# Reading the interface between a minibinder and a Helicobacter repressor

The starting design is a 91-residue helical minibinder that lays its first and third helices against a metal/formaldehyde-sensitive transcriptional repressor from Helicobacter.

Target: MADSIPSKRKIISRIHKLQGQLKAIEEGVQNDDEFFKLLQQIGSIKGSAHGLYSEMIEAHIDEYFLNASTQPKREKEAKIIASLLKSYIK

Starting design: SESAIEMAEELVDEIKELISIAAEVLDEVIKENGDDDDDDDEKTEKAKEIYEEMKDLLKELKDSVSNEEAYREKLRAFKDLLVEFIVVLNQ

Folding the sequences together gives this model.
Amino acid sequence: MADSIPSKRKIISRIHKLQGQLKAIEEGVQNDDEFFKLLQQIGSIKGSAHGLYSEMIEAHIDEYFLNASTQPKREKEAKIIASLLKSYIK
Amino acid sequence: SESAIEMAEELVDEIKELISIAAEVLDEVIKENGDDDDDDDEKTEKAKEIYEEMKDLLKELKDSVSNEEAYREKLRAFKDLLVEFIVVLNQ
């Protein structure tokens, strides 16, 4: 995970958005909200989770490319990036 | 500086290896996505476009290692492509 304060703040902000969305869904279930309204709210969770995923990937790759410090650290980050690339293969 | 150029050359070599891995991933994705899903076909085509852009940008990046401003600009562009490639394939 990136060490910069701005990157961490962005990630936490997205987590807080997800928490609020989940809270709203919980209240909607408790209040017997309409089925399609709940499905739309749940669908928004998928989009928000994808945004969090994208932000975390970008933060990690920024650390690798912008904060190159030592060769062993770059090799470690390169292997993590390679693992992310290969994760699609099953 | 000379140390910055050496670090840039090392990073370019690492990027070349990452692009080689991306090519292998793309080959495997193409084999697996045959006729199964239209959404997977669109993701695959987007990933192909990004891969080709990464290859083109690698050439420019290699040519810019001694020009710090150009190198950093192209490195940021490459970083954005790599992020997009990973995100597209892992949707």

Its nonpolar side chains cover target Ile61, Phe65, Leu85 and Tyr88. Binder Glu10 and Glu14 form salt bridges with target Arg74, and binder Lys79 with target Glu58 and Asp62.

All structures and binding outcomes here are computed, not measured. Each mutant is built on and compared with the parent, the best design so far. Mutated residues are always the binder's, and the partners they touch are the target's.

## 1. E10Q/E14D/V25I/F85A

Glu10 and Glu14 pair with target Arg74, while Val25 and Phe85 touch target Leu85. Is this mutant predicted to bind more strongly?

Prediction: No, it appears to bind far more weakly, with no reliable placement on the target. Removing the phenyl ring may uncover Leu85, although the altered acids could also matter.

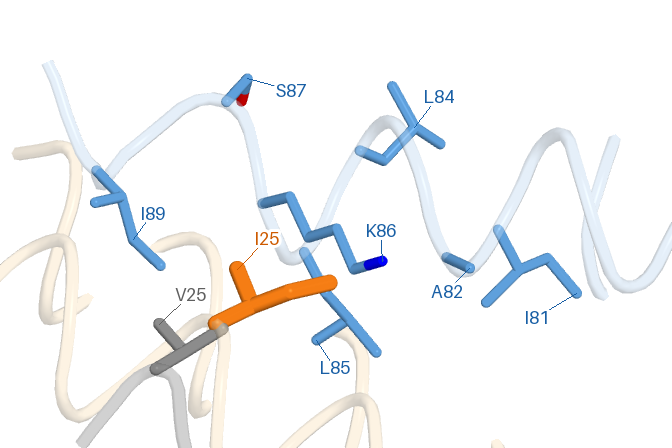
V25I, overlaid on the parent's pose near target Leu85 and Ile89, with the old side chain gray, the new one orange and target residues blue. In every panel, a dashed line is a polar contact in that particular model; the text counts only contacts that most of the models share.

## 2. L18Y/I21F/R72N/F78M

Leu18 touches target Ile81, and Ile21 meets Ala82, Leu85 and Lys86. Arg72 grazes Leu66, and Phe78 contacts Phe65. Suppose these mutations were introduced: what would happen to binding?

Prediction: It would probably weaken sharply. No clear pose emerges, perhaps because two new rings crowd the helices apart.

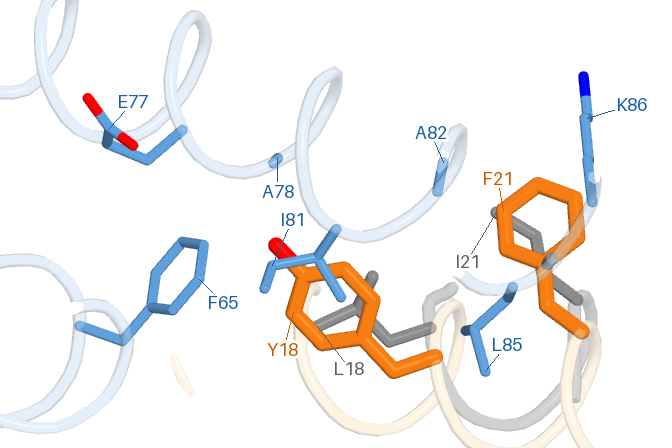
L18Y and I21F beside target Ile81, Ala82 and Leu85.

## 3. L18A/I21V/N33Q/R72Q

Here Leu18 and Ile21, which lie along target Ile81 to Lys86, both shrink. Asn33 has no lasting partner, and Arg72 only brushes Leu66. Does this make the binder stickier?

Prediction: No, it is expected to be much less sticky, and its position is uncertain. Alanine may be too short to cover Ile81.

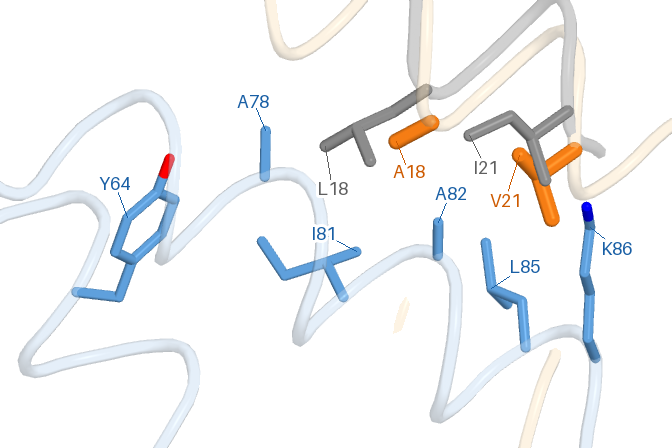
I21V and L18A near target Ile81, Ala82 and Leu85.

## 4. E32N/N33K/V83T/L89V

Glu32 skims target Ile89 and Lys90, next to the unengaged Asn33. Val83 rests on Glu58 and Ile61, and Leu89 on Tyr88. Which way does affinity shift?

Prediction: Downward; affinity likely drops, and the pose is unresolved. One possibility is that valine reaches Tyr88 less well than leucine.

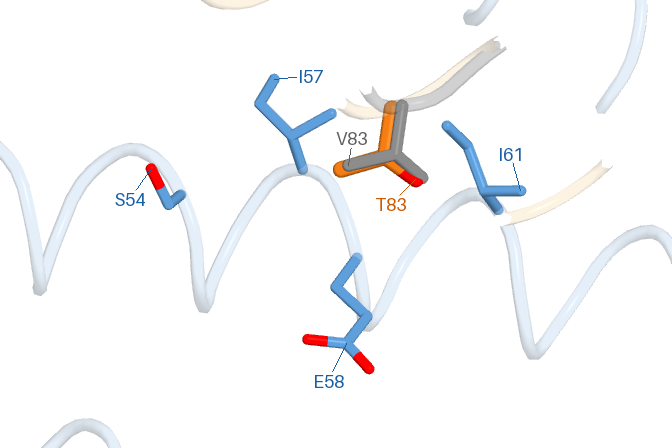
V83T near target Ile57, Glu58 and Ile61.

## 5. I21V/E28Q/L75V/K79E

Ile21 touches target Leu85 and its neighbors, Glu28 touches Ile89, and Leu75 touches Phe65. Lys79 bridges Glu58 and Asp62. Should this mutant bind worse than the parent?

Prediction: Yes, it should bind worse. No dependable complex is modelled, but a glutamate facing two acids would plausibly be repelled.

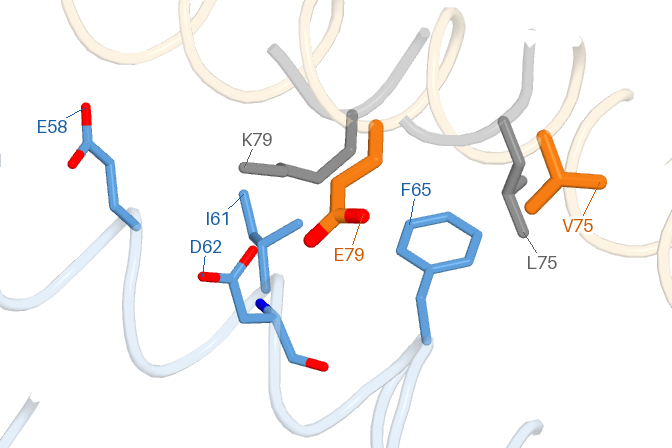
K79E and L75V with target Glu58, Asp62 and Phe65.

## 6. E14L/I21V/E28S/V87A

Glu14 hydrogen-bonds to target Tyr64 and pairs with Arg74. Ile21 meets Ala82, Leu85 and Lys86, Glu28 meets Ile89, and Val87 meets Ser54. Is stronger binding predicted?

Prediction: Yes, it appears to bind far more strongly and becomes the parent. Leu14 nestles against Phe65, Arg74 and Glu75. Val21 and Ser28 keep the old partners, while Ala87 barely reaches the target. Elsewhere, binder Glu32 gains Lys90 and binder Ile86 gains Tyr53.

Burying leucine beside an aromatic ring may be worth more than the lost polar bonds, though no mutation is tested alone. I21V also occurred in two weaker mutants, so it does not guarantee a gain.

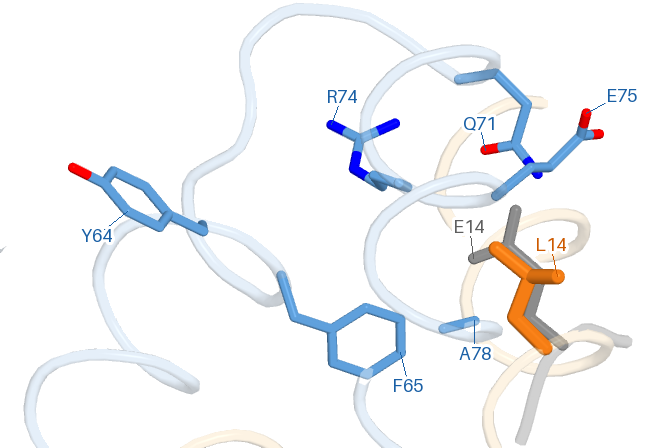
E14L among target Tyr64, Phe65, Arg74 and Glu75.

## 7. E32D/F78Y/F85Y/L89M

Glu32 contacts target Lys90, Phe78 now just grazes Phe65, Phe85 covers Leu85, and Leu89 lies on Tyr88. What would these mutations do to binding?

Prediction: It would probably weaken greatly, with no settled pose. The added hydroxyls may be costly to bury in nonpolar surroundings.

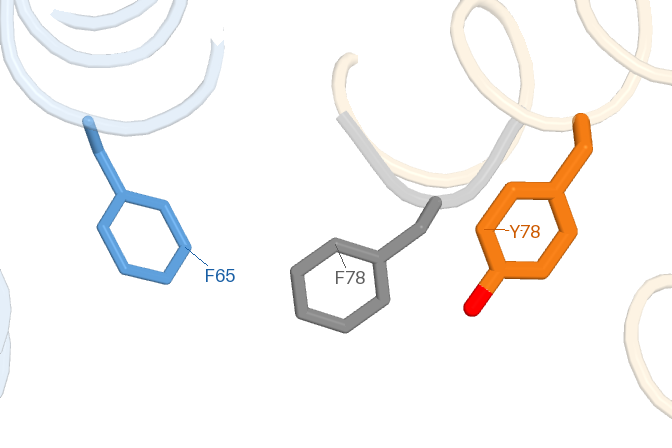
F78Y, overlaid on the parent's pose beside target Phe65.

## 8. V21L/K79F/D80Y/L89I

Val21 touches target Ala82, Leu85 and Lys86, and Leu89 touches Tyr88. Lys79 pairs with Glu58 and Asp62, while Asp80 sits near the like-charged Glu58. Is the mutant stickier?

Prediction: No, it is computed to be far less sticky. Leu21 and Ile89 retain their partners, Phe79 contacts Ile61 and Phe65, and Tyr80 leans on Glu58. Both salt bridges vanish, and binder Ile15 and Leu82 lose Phe65 and Ile61, respectively. The new packing and the relief of repulsion apparently cannot repay those losses.

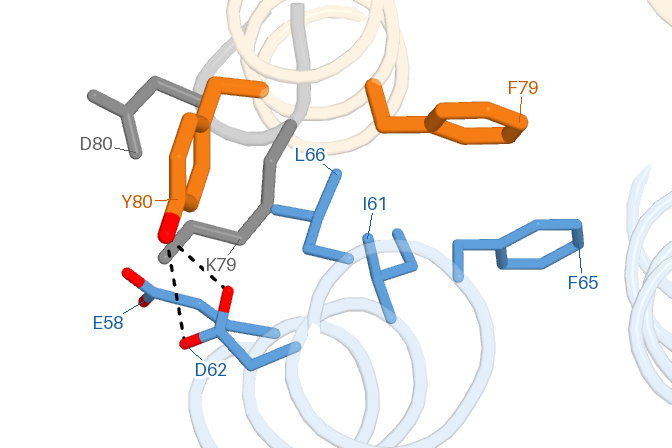
K79F and D80Y near target Glu58, Ile61, Asp62 and Phe65.

## 9. L14M/L18F/K79E/L89K

Leu14 and Leu18 share target Phe65, Lys79 pairs with Glu58 and Asp62, and Leu89 touches Tyr88. Predict the direction in which affinity moves.

Prediction: Downward; affinity likely falls steeply, and no pose is trustworthy. Charge reversal at 79 is again a suspect, as are extra bulk at 18 and a charge at 89.

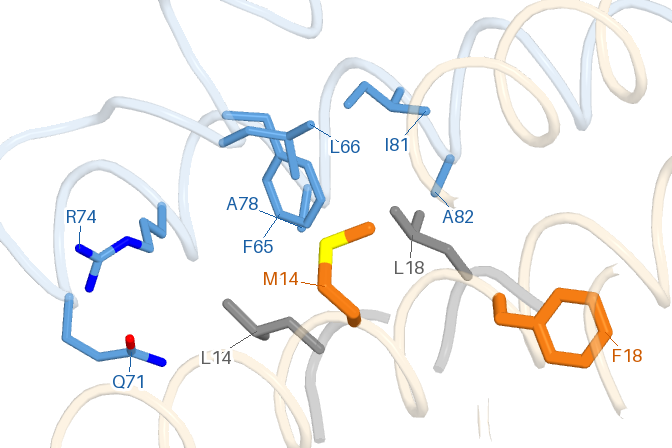
L18F and L14M, overlaid on the parent's pose near target Phe65, Arg74 and Ile81.

## 10. L14N/I15F/K79N/A87Y

Leu14 and Ile15 contact target Phe65, Lys79 bridges the two acids, and Ala87 brushes His50 and Ser54. Should this mutant bind worse than the parent?

Prediction: Yes, it should bind much worse, and its placement is unclear. Short, neutral asparagine probably replaces neither leucine's oily surface nor lysine's charge.

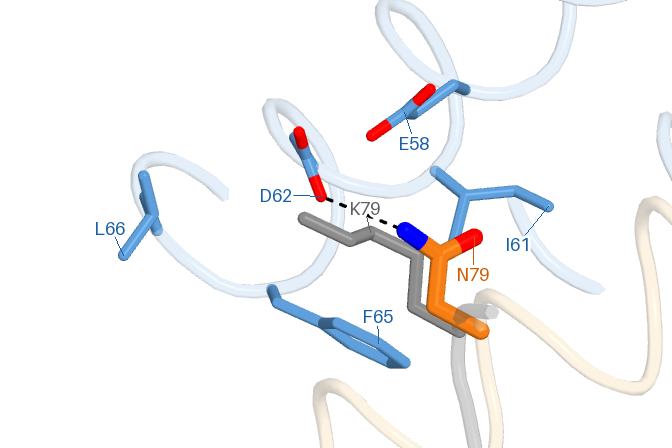
K79N facing target Glu58 and Asp62.

## 11. M7E/V21F/E32K/L89Y

Met7 grazes target Arg74, Val21 sits against Ala82, Leu85 and Lys86, Glu32 touches Lys90, and Leu89 touches Tyr88. Is tighter binding predicted?

Prediction: No, it appears to bind far more weakly, without a convincing pose. Phenylalanine may again be too large at 21, and Lys32 could repel target Lys90.

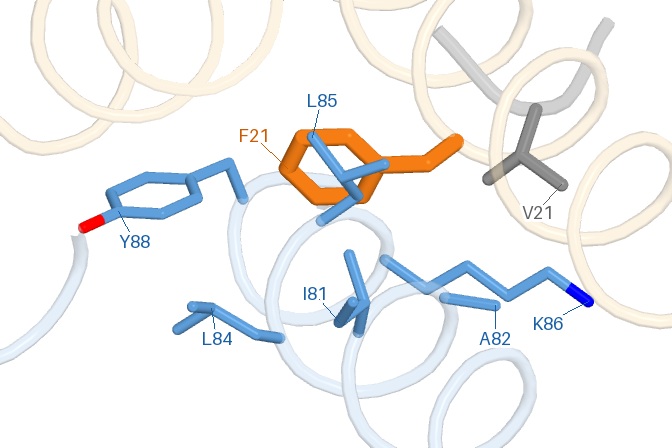
V21F, overlaid on the parent's pose near target Ala82, Leu85 and Lys86.

## 12. E17Q/E52N/K79A/L89V

Glu17 and Glu52 have no regular target partners, whereas Lys79 holds Glu58 and Asp62, and Leu89 meets Tyr88. Suppose all four change: how would binding respond?

Prediction: It would probably weaken substantially. The pose is undetermined, but trimming the two contacting side chains is the likeliest cause.

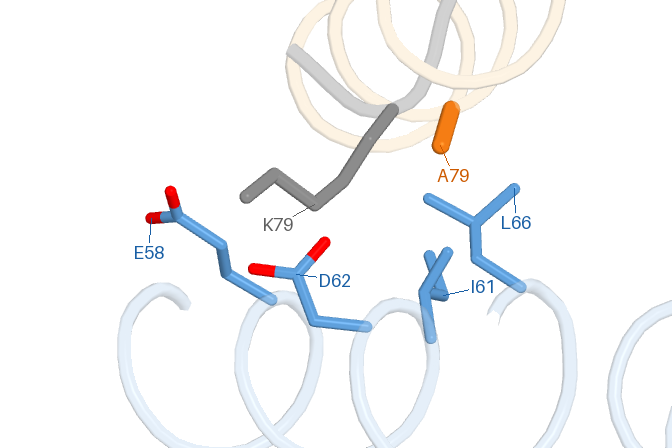
K79A with target Glu58, Asp62 and Leu66.

## 13. E32N/S66G/R76Y/V83T

Glu32 touches target Lys90, and Val83 touches Ile57 and Glu58. Ser66, in a loop, and Arg76 make no sustained contact. Does the binder get stickier?

Prediction: Yes, it is expected to be stickier, and it becomes the parent. Asn32 and Thr83 keep the same partners, Gly66 remains unengaged, and Tyr76 just reaches Asp62 and Asn67. These contacts do not explain the gain. E32N and V83T also appeared in mutant 4, so their effect may depend on the accompanying residues.

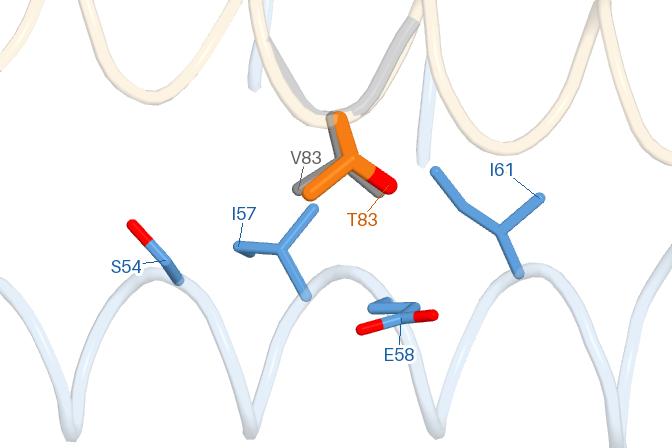
V83T beside target Ile57 and Glu58.

## 14. E10R/V25L/K79R/L89N

Glu10 now rests on target Gln71, and Val25 on Leu85 and Ile89. Lys79 pairs with the acids, and Leu89 contacts Tyr88. In which direction does affinity shift?

Prediction: Downward; affinity likely drops a long way, with no firm pose. Keeping a positive charge at 79 is not enough here. Arg10 may repel target Arg74, and polar Asn89 may cover Tyr88 poorly.

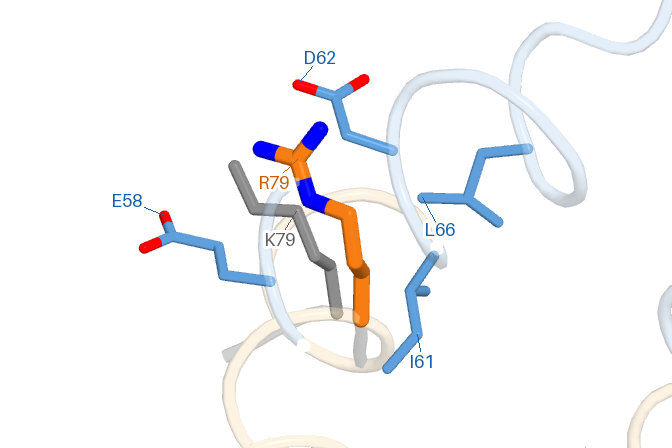
K79R, overlaid on the parent's pose near target Glu58 and Asp62.

## 15. L11T/L14S/T83I/L89Y

Leu11 and Leu14 both touch target Phe65 and Arg74. Thr83 meets Ile57 and Glu58, and Leu89 meets Tyr88. Should this mutant bind worse than the parent?

Prediction: Yes, it should bind far worse. Thr11 hydrogen-bonds to Arg74 and Ser14 merely skims Tyr64 and Ala78, so neither covers Phe65. Ile83 shifts to Ile61, Tyr89 stays on Tyr88, and binder Val21, Asn32 and Ile86 each lose a partner. One hydrogen bond seems poor compensation for so much lost packing.

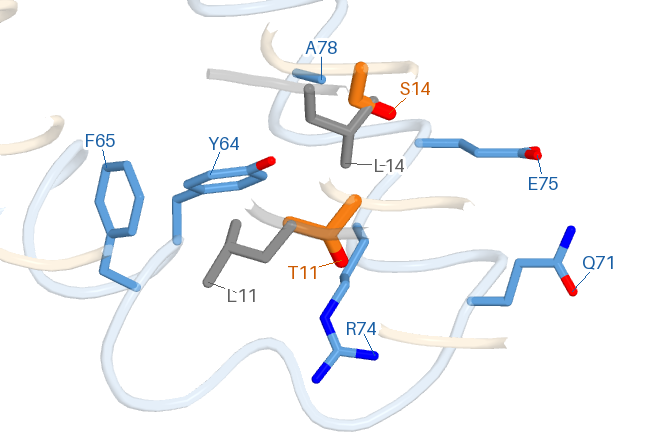
L14S and L11T near target Tyr64, Phe65 and Arg74.

## 16. N32G/L82Q/F85Y/L89K

Asn32 touches target Lys90, Leu82 spans Ile61 and Leu85, Phe85 also covers Leu85, and Leu89 lies on Tyr88. Is this mutant predicted to bind more strongly?

Prediction: No, it appears to bind far more weakly, and no stable placement is found. Three more polar side chains probably suit this greasy surface badly.

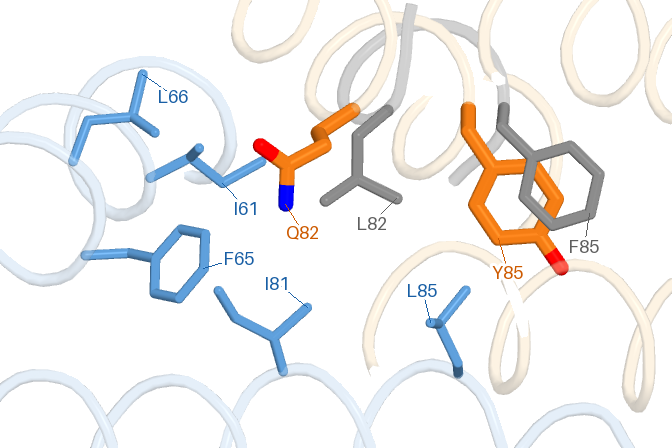
L82Q and F85Y, overlaid on the parent's pose near target Ile61 and Leu85.

## What the target wants

The best design is mutant 13, which carries E14L/I21V/E28S/V87A and E32N/S66G/R76Y/V83T. It has a confidently modelled interface and is predicted to bind far better than the start.

Final design: SESAIEMAEELVDLIKELISVAAEVLDSVIKNNGDDDDDDDEKTEKAKEIYEEMKDLLKELKDSVGNEEAYREKLYAFKDLLTEFIAVLNQ

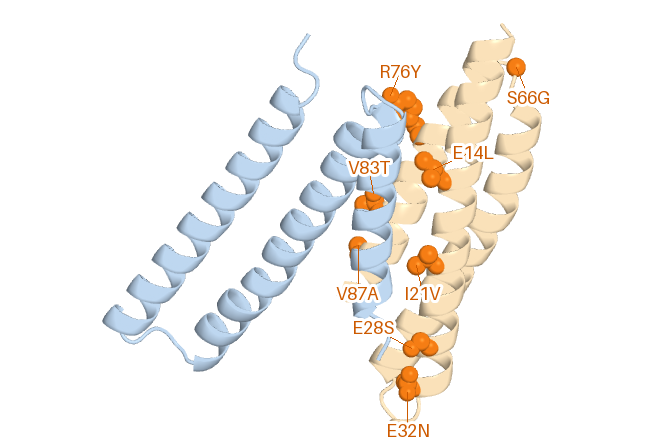
The final complex, with the target pale blue, the binder pale orange and side chains that differ from the start as orange spheres.

Because mutations always come in groups, each position's role is inferred. The predictions favor a nonpolar face of moderate bulk. On the first helix, Leu11, Leu14, Ile15 and Leu18 surround target Phe65, and compact Val21 and Val25 lie on target Leu85. On the third, Leu82, Phe85 and Ile86 also cover target Leu85, with Ile86 extending to Tyr53 and Ile57.

They also favor lysine at binder position 79, opposite target Glu58 and Asp62, and leucine at 89, against target Tyr88. Every mutant that replaces either is predicted to bind worse. Small polar residues are accommodated at binder positions 28, 32 and 83.

The changes to avoid, by these predictions, are aromatic rings at binder positions 18 and 21, alanine at 18 or 85, polar groups at 11, 14, 82 and 85, and above all an acid at 79 facing the target's two acids.